# Changing a minibinder against ribosome-recycling factor

The target is ribosome-recycling factor from the Patescibacteria group.

Target sequence: MSYQFVQFSQRADKTLDFIRGDVAQLRTGRASAQMLDIVSVEAYGTRMKVNELANISVPDPGMLVVTPWDKSLLPTIEKAIASSGLNLHPVVDGTIIRIVVPPLTEERRKELVKLLHQKIEAGRVMMRSVRTDAKKEIEDQEGQAGVSEDMIKADLETLEKKVKEYMEKIDALSADKEKELMTV

Starting binder: MSIEEKIREVLERIRFYNPNLAGRLYAGFKKMIEKGESEELLRKFLNMLINAEKFFIKEAEKEARQ

Predicted starting complex, target first:
């Protein structure tokens, strides 16, 4: 009987999804609505996010435009963005807030590439742990009725092929994100 | 109709256009009710919802004409 790779695939997919999310947090120098996701605004007696109180648009890669549904919130939202620690300088312009997003410096870009490589290596360590667990599960079949040494050998070869495919996916994520970070 | 019932009606209409936003706004509404926020604040919240709905209606009309 061959080893069932369902649990391995589930663990490996989970690991890959974690790496994707972790890498996605590394900011480029381009404006995106997600940049404001961490900004909390005191409104209507409670803490709310900017995207709950306003439409956020990106008219070009260097600018965010925030259009509050309630114009009376303009100063409150502006102040929350300015004090958020994101180093953004919002400017109220009529009924909207404009935010210029400056490009990354070369030094900051290099720092982000280093962080990317650290996150990717941590992800590879996690994937190697998934492989180690699966390898042990395959080898623990030894001595069970109907399990030959040739079956275990075939399962180990399949495991290595599957792990290689996941490592290639991790490498592609790293390459794509590095290219994104190095693009002006 | 009560202010809370009006809020629920607008949230259901927003859900048709943007269910994720409607869910987040509903969570905020529940927090306001749990805190016992004044009717004045609930009315301001309702007005904000109405403006958000107007935005989504106009976006849907624009998309339908392309």
């Amino acid at each position: 009987m061959s080893y069932q790779f369902v649990q391995f695939s589930q663990r490996a997919d989970k690991t890959l999804d974690f790496i994707r999310g972790d890498v996605a947090q590394l900011r480029t120098g381009r404006a995106s609505a997600q940049m404001l996701d961490i900004v909390s605004v005191e409104a209507y007696g409670t803490r709310m996010k900017v995207n709950e109180l306003a439409n956020i648009s990106v008219p070009d890669p260097g600018m965010l435009v925030v259009t509050p549904w309630d114009k009376s919130l303009l100063p409150t939202i502006e102040k929350a963005i300015a004090s958020s620690g994101l180093n953004l300088h919002p400017v109220v312009d009529g009924t909207i807030i404009r935010i210029v997003v400056p490009p990354l410096t070369e030094e900051r870009r290099k720092e982000l590439v280093k962080l990317l490589h650290q996150k990717i290596e941590a992800g590879r360590v996690m994937m190697r742990s998934v492989r180690t667990d699966a390898k042990k599960e395959i080898e623990d079949q030894e001595g069970q009725a109907g399990v030959s040494e040739d079956m275990i050998k075939a399962d180990l070869e399949t495991l290595e092929k599957k792990v290689k495919e996941y490592m290639e996916k991790i490498d592609a994520l790293s390459a794509d994100k590095e290219k994104e970070l190095m693009t002006v | 109709m009560s202010i809370e019932e009006k809020i629920r009606e607008v949230l259901e209409r927003i859900r048709f256009y943007n269910p994720n936003l409607a869910g987040r706004l509903y969570a905020g509404f529940k927090k306001m009710i749990e805190k016992g926020e004044s009717e004045e604040l609930l009315r301001k919240f309702l007005n904000m919802l109405i403006n958000a709905e107007k935005f989504f209606i106009k976006e849907a009309e624009k998309e339908a004409r392309q």

All structures and outcomes here are computed predictions, not measurements.

1. What do K44Q, F45Y and F55H do to the starting binder? Its K44 and F45 rest against target Y44, and its F55 against target N55 and W69. Prediction: the variant ranks worse, with no reliable placement on the target. Three contacts change at once, so the cause is unclear.

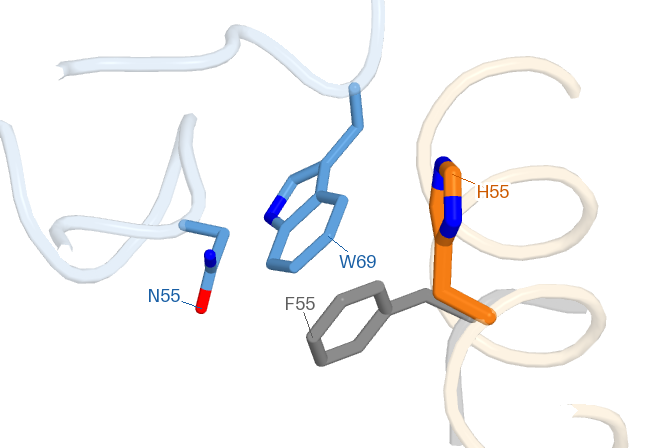
F55H near target N55 and W69, overlaid on the earlier pose, with the old side chain gray, the new one orange and target residues blue. Each close-up shows one of several predicted models, with close polar atoms joined by dashes; the text counts only contacts that most of the models share.

2. How about K31S with M48I? Binder K31 only grazes target T46, while binder M48, in helix 3, lies against target Y44, W69 and D70. Prediction: the modelled interaction gets weaker, and the pose is uncertain. Branched isoleucine may fit that site less well than flexible methionine, though K31S could contribute.

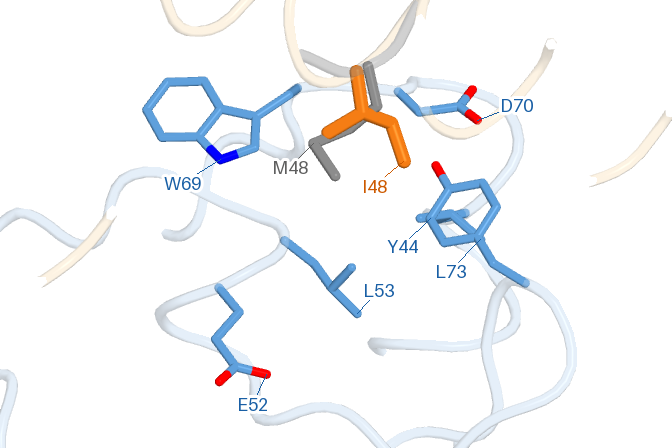
M48I near target Y44, W69 and D70, overlaid on the earlier pose.

3. What if helix 2 takes L21F, R24F and K31S? Binder L21 brushes target N51 and E52, R24 leans on target E52, and K31 skims target T46. Prediction: this ranks worse, without a dependable pose. Two added rings and two lost positive charges may be a poor match for the acidic target E52.

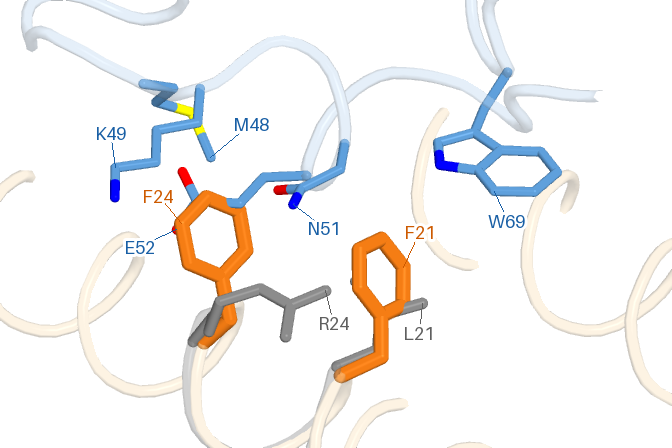
R24F and L21F near target N51 and E52, overlaid on the earlier pose.

4. Where do R24S, F45Y and F55L lead? These binder positions touch target E52, target Y44, and target N55 and W69, respectively. Prediction: the variant ranks better and becomes the parent. Binder S24 still meets target E52, and Y45 reaches target M48 as well as Y44. Binder L55 keeps only its packing on target N55, and binder E37 eases off target G45. The broader contact at 45 may help, but F45Y was also in variant 1, so it cannot take the credit alone.

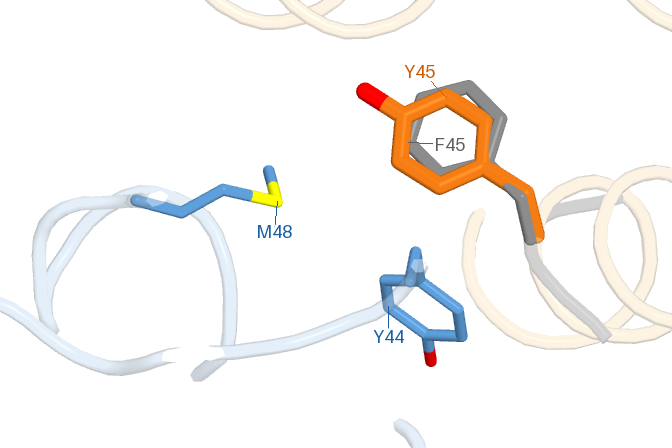
F45Y beside target Y44 and M48.

5. What happens with K31S, K35E and L41W? Binder K31 has little contact with target T46, K35 hydrogen-bonds to the backbone of target G45, and L41 sits against target Y44. Prediction: the modelled interaction gets much weaker, and no trustworthy pose emerges. Glutamate cannot donate lysine's hydrogen bond, and tryptophan may crowd target Y44.

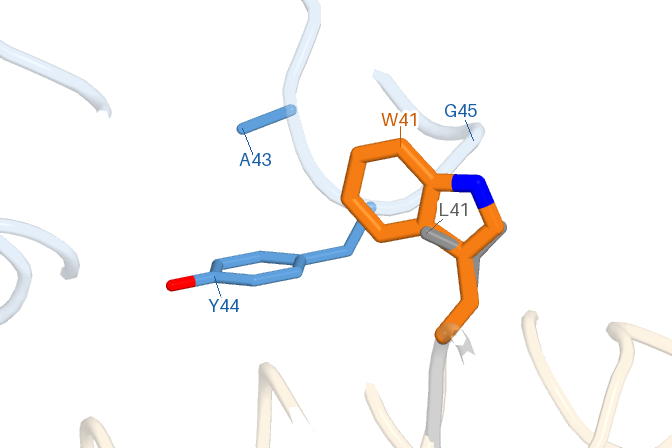
L41W near target Y44 and G45, overlaid on the earlier pose.

6. How do S24K, L25Y and N51I fare? Binder S24 and L25 touch target E52, while binder N51 rests on target W69 and hydrogen-bonds to its backbone. Prediction: far worse than the parent, with an uncertain placement. Isoleucine's side chain cannot make that bond, and the larger residues in helix 2 may not fit.

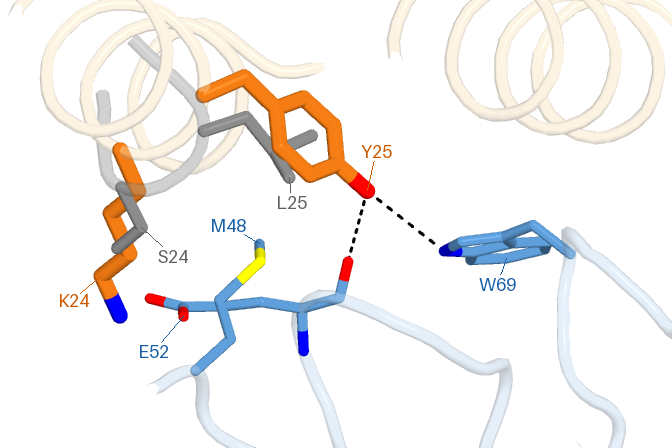
L25Y and S24K near target M48, E52 and W69.

7. What about L25A, Y45N and N51W? Binder L25 contacts target E52, Y45 spans target Y44 and M48, and binder N51 holds the backbone of target W69. Prediction: the ranking falls sharply, and the pose is unreliable. Two packing side chains shrink while a small hydrogen-bonding one turns bulky, and any of these could be responsible.

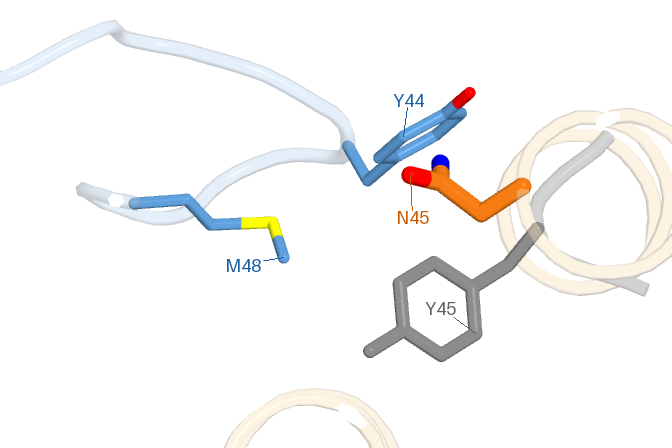
Y45N near target Y44 and M48, overlaid on the earlier pose.

8. What follows from K35L and Y45D? Binder K35 bonds to the backbone of target G45, and the Y45 ring lies against target Y44 and M48. Prediction: a much weaker modelled interaction, with no convincing pose. Leucine gives up the hydrogen bond, and aspartate probably suits these largely nonpolar neighbours poorly.

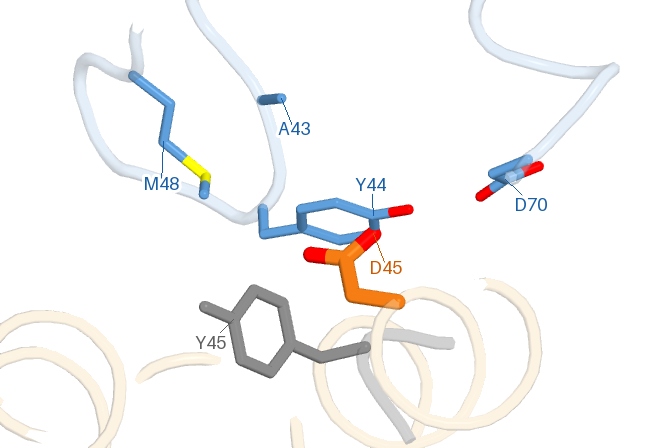
Y45D near target Y44 and M48, overlaid on the earlier pose.

9. What do K31R and Y45F bring? Binder K31 is at the fringe of target T46, and Y45 covers target Y44 and M48. Prediction: the ranking is about level, so the parent stays. Binder R31 hydrogen-bonds to target T46 and the backbone of target R47, while F45 keeps both of tyrosine's partners. The ring seems to supply that packing, and the new bonds bring no clear net gain here.

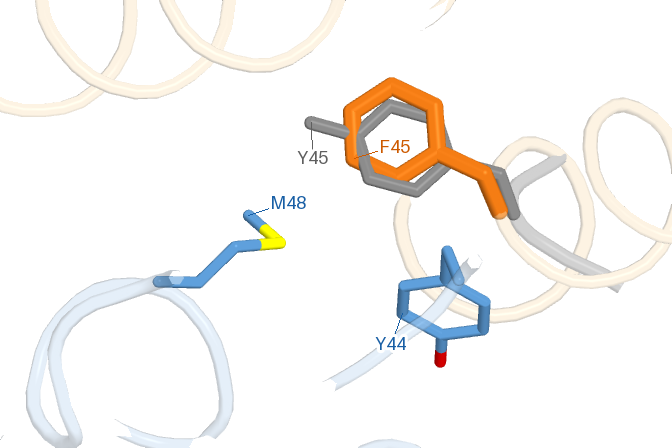
Y45F beside target Y44 and M48.

10. How does the binder respond to L21W, E37Q and K44M? Its L21 now touches target E52, its loop residue E37 brushes target Y44 and G45, and its K44 lies along target Y44. Prediction: it ranks far worse and has no dependable pose. Tryptophan may be too large at 21, though the other changes cannot be excluded.

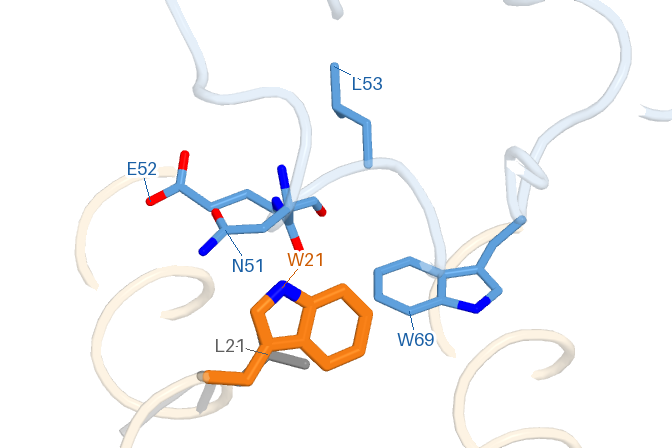
L21W near target N51, E52 and W69, overlaid on the earlier pose.

11. What comes of M48F and L55Q? Binder M48 nestles against target Y44, W69 and D70, and binder L55 touches target N55. Prediction: the modelled interaction weakens greatly, leaving the placement in doubt. A rigid ring may fail to follow the surface that methionine fits, and glutamine makes position 55 more polar.

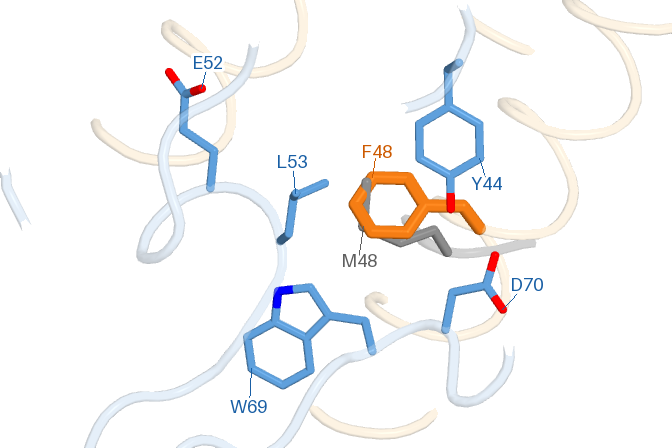
M48F near target Y44, W69 and D70.

12. And L41E with F56L? Binder L41 rests on target Y44, while F56 hardly reaches target W69. Prediction: this variant ranks worse. Binder E41 still touches target Y44, but L56 has no lasting contact. Binder L21, S24 and L25 leave target E52, which forms a salt bridge with binder K31 instead. A charge beside the target's tyrosine ring may be the cost.

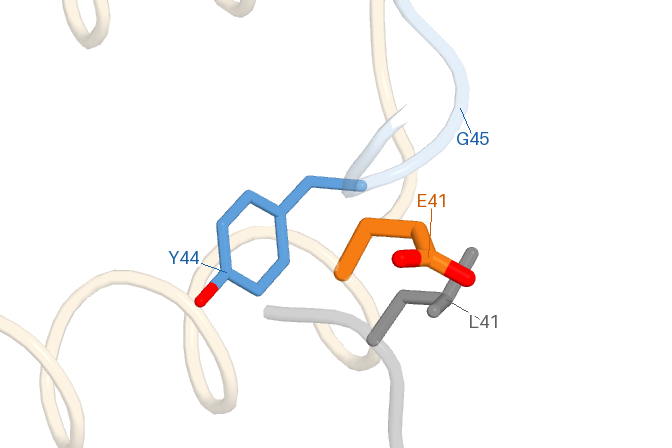
L41E beside target Y44 and G45.

13. What is the effect of E37V and L42F? Binder E37 only skims target Y44 and G45, and L42 has no consistent target contact. Prediction: the modelled interaction gets stronger, making this the parent. Binder V37 settles against target G45, while F42 stays off the target. Helix 2 changes partners: binder K31 pairs with target E52 as L21, S24 and L25 leave it, L25 meets target W69, and M32 meets target M48. Valine may suit the loop contact, or phenylalanine may adjust the binder's own packing.

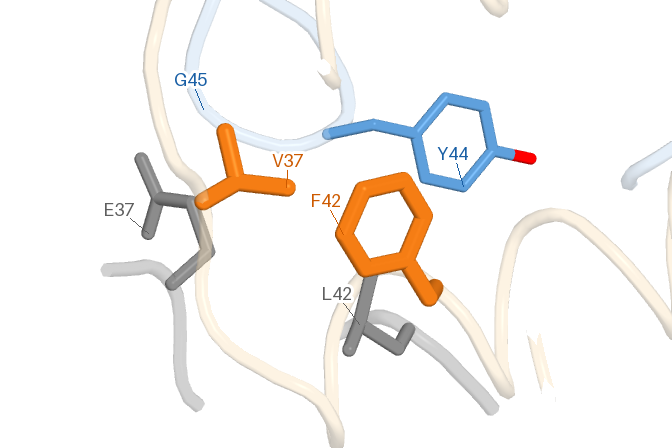
E37V and L42F, with target Y44 and G45.

14. How do K31R and A52P play out? Binder K31 now forms a salt bridge with target E52, and A52 sits against target W69. Prediction: the variant ranks far worse, with no credible pose. Proline tends to disrupt helices, making it the likelier cause, especially as variant 9 tolerated K31R.

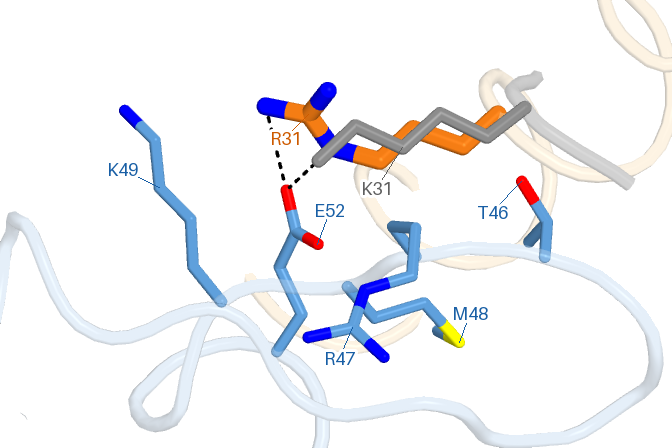
K31R near target T46, R47 and E52.

15. What about R8E, A52P and L55F together? Binder R8, in helix 1, makes no regular target contact, A52 touches target W69, and L55 only grazes that ring. Prediction: the modelled interaction is much weaker, and the pose is unresolved. The change shared with variant 14 is A52P, which again suggests a distorted helix 3.

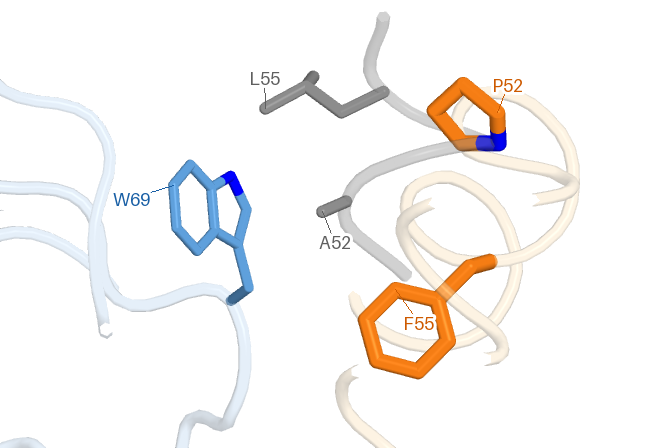
A52P and L55F near target W69, overlaid on the earlier pose.

16. What happens when K31R joins L55F? Binder K31 pairs with target E52, and L55 lies at the edge of target W69. Prediction: the variant ranks better and is the new parent. Binder R31 hydrogen-bonds to target T46 and the R47 backbone, and the restored F55 covers target N55 and W69. Binder S24 and L25 return to target E52, S24 with a hydrogen bond, while binder L21 and L25 leave target W69. Either change may help. Each previously appeared with A52P, which strengthens the case against proline.

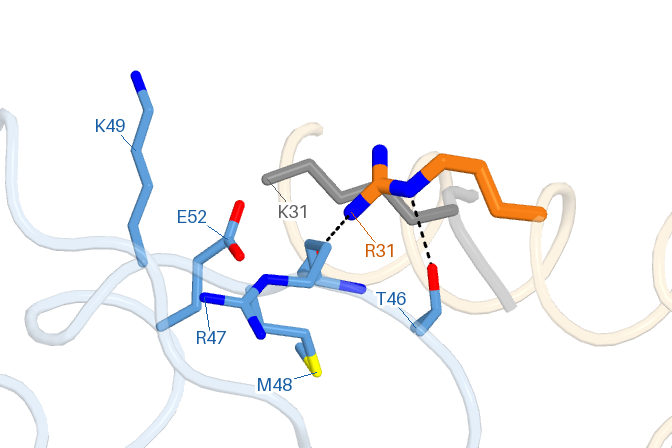
K31R beside target T46, R47 and E52.

17. Where do M48I and A52R take the design? Binder M48 contacts target Y44, W69 and D70, and binder A52 contacts target W69. Prediction: it ranks far worse. Both new residues keep those partners, and R52 adds hydrogen bonds to the backbone of target N51 and E52. However, three others vanish: binder R31 to target T46, binder K35 to target G45, and binder N51 to target W69. The new shapes probably nudge the binder out of alignment.

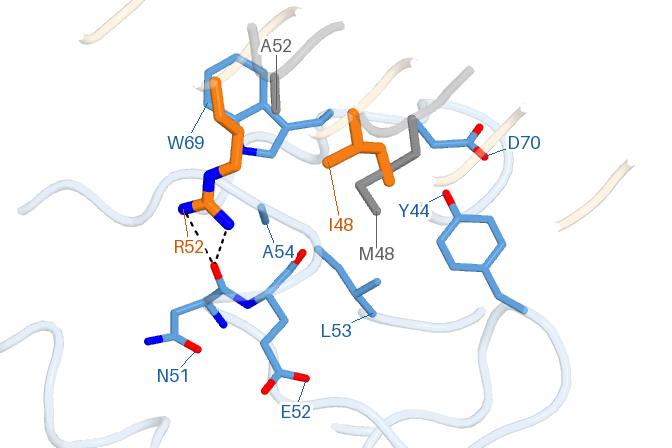
M48I and A52R near target Y44, N51, E52, W69 and D70.

18. What do L25V, A52S and F55E do? Binder L25 touches target E52, while binder A52 and F55 both meet target W69, with F55 also on target N55. Prediction: the modelled interaction gets far weaker. The binder adopts a different pose, with S52 against target Q118 and neither V25 nor E55 in lasting contact. Losing nonpolar surface around target W69 plausibly undoes the original fit.

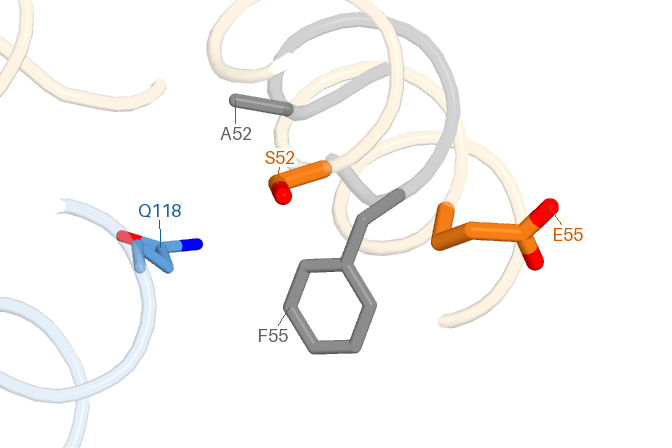
A52S and F55E with target Q118, the old binder overlaid on the new pose.

The best design is variant 16, which carries R24S, K31R, E37V, L42F and F45Y. It ranks far better than the start, and its interface is predicted with confidence.

Final binder: MSIEEKIREVLERIRFYNPNLAGSLYAGFKRMIEKGVSEELFRKYLNMLINAEKFFIKEAEKEARQ

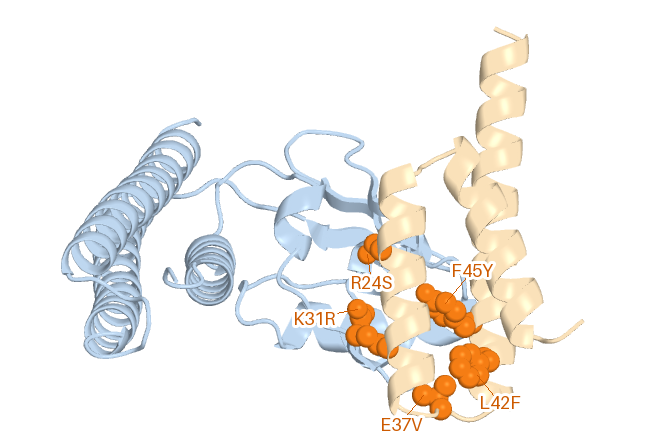
The final complex, with the target pale blue, the binder pale orange and side chains that differ from the start as orange spheres.

The predictions favor a binder that packs around two aromatic target residues, Y44 and W69. Binder M32, L41, K44 and a tyrosine or phenylalanine at 45 cover target Y44, and flexible binder M48 bridges both rings. Target W69 is best met by a small alanine at binder position 52 and, in the final setting, phenylalanine at 55.

Around this core, the predictions favor hydrogen bonds from binder R31 to target T46 and R47, binder K35 to target G45, and binder N51 to target W69. Binder L21, S24 and L25 line target E52. Valine at 37 and phenylalanine at 42 help as a pair, though neither is a steady contact in the final model.

The predictions argue against proline in helix 3, acidic residues at binder positions 41, 45 or 55, aromatic bulk at 21 or 25, and replacing binder K35, M48, N51 or A52. Every variant combined several changes, so these preferences for individual positions remain inferences.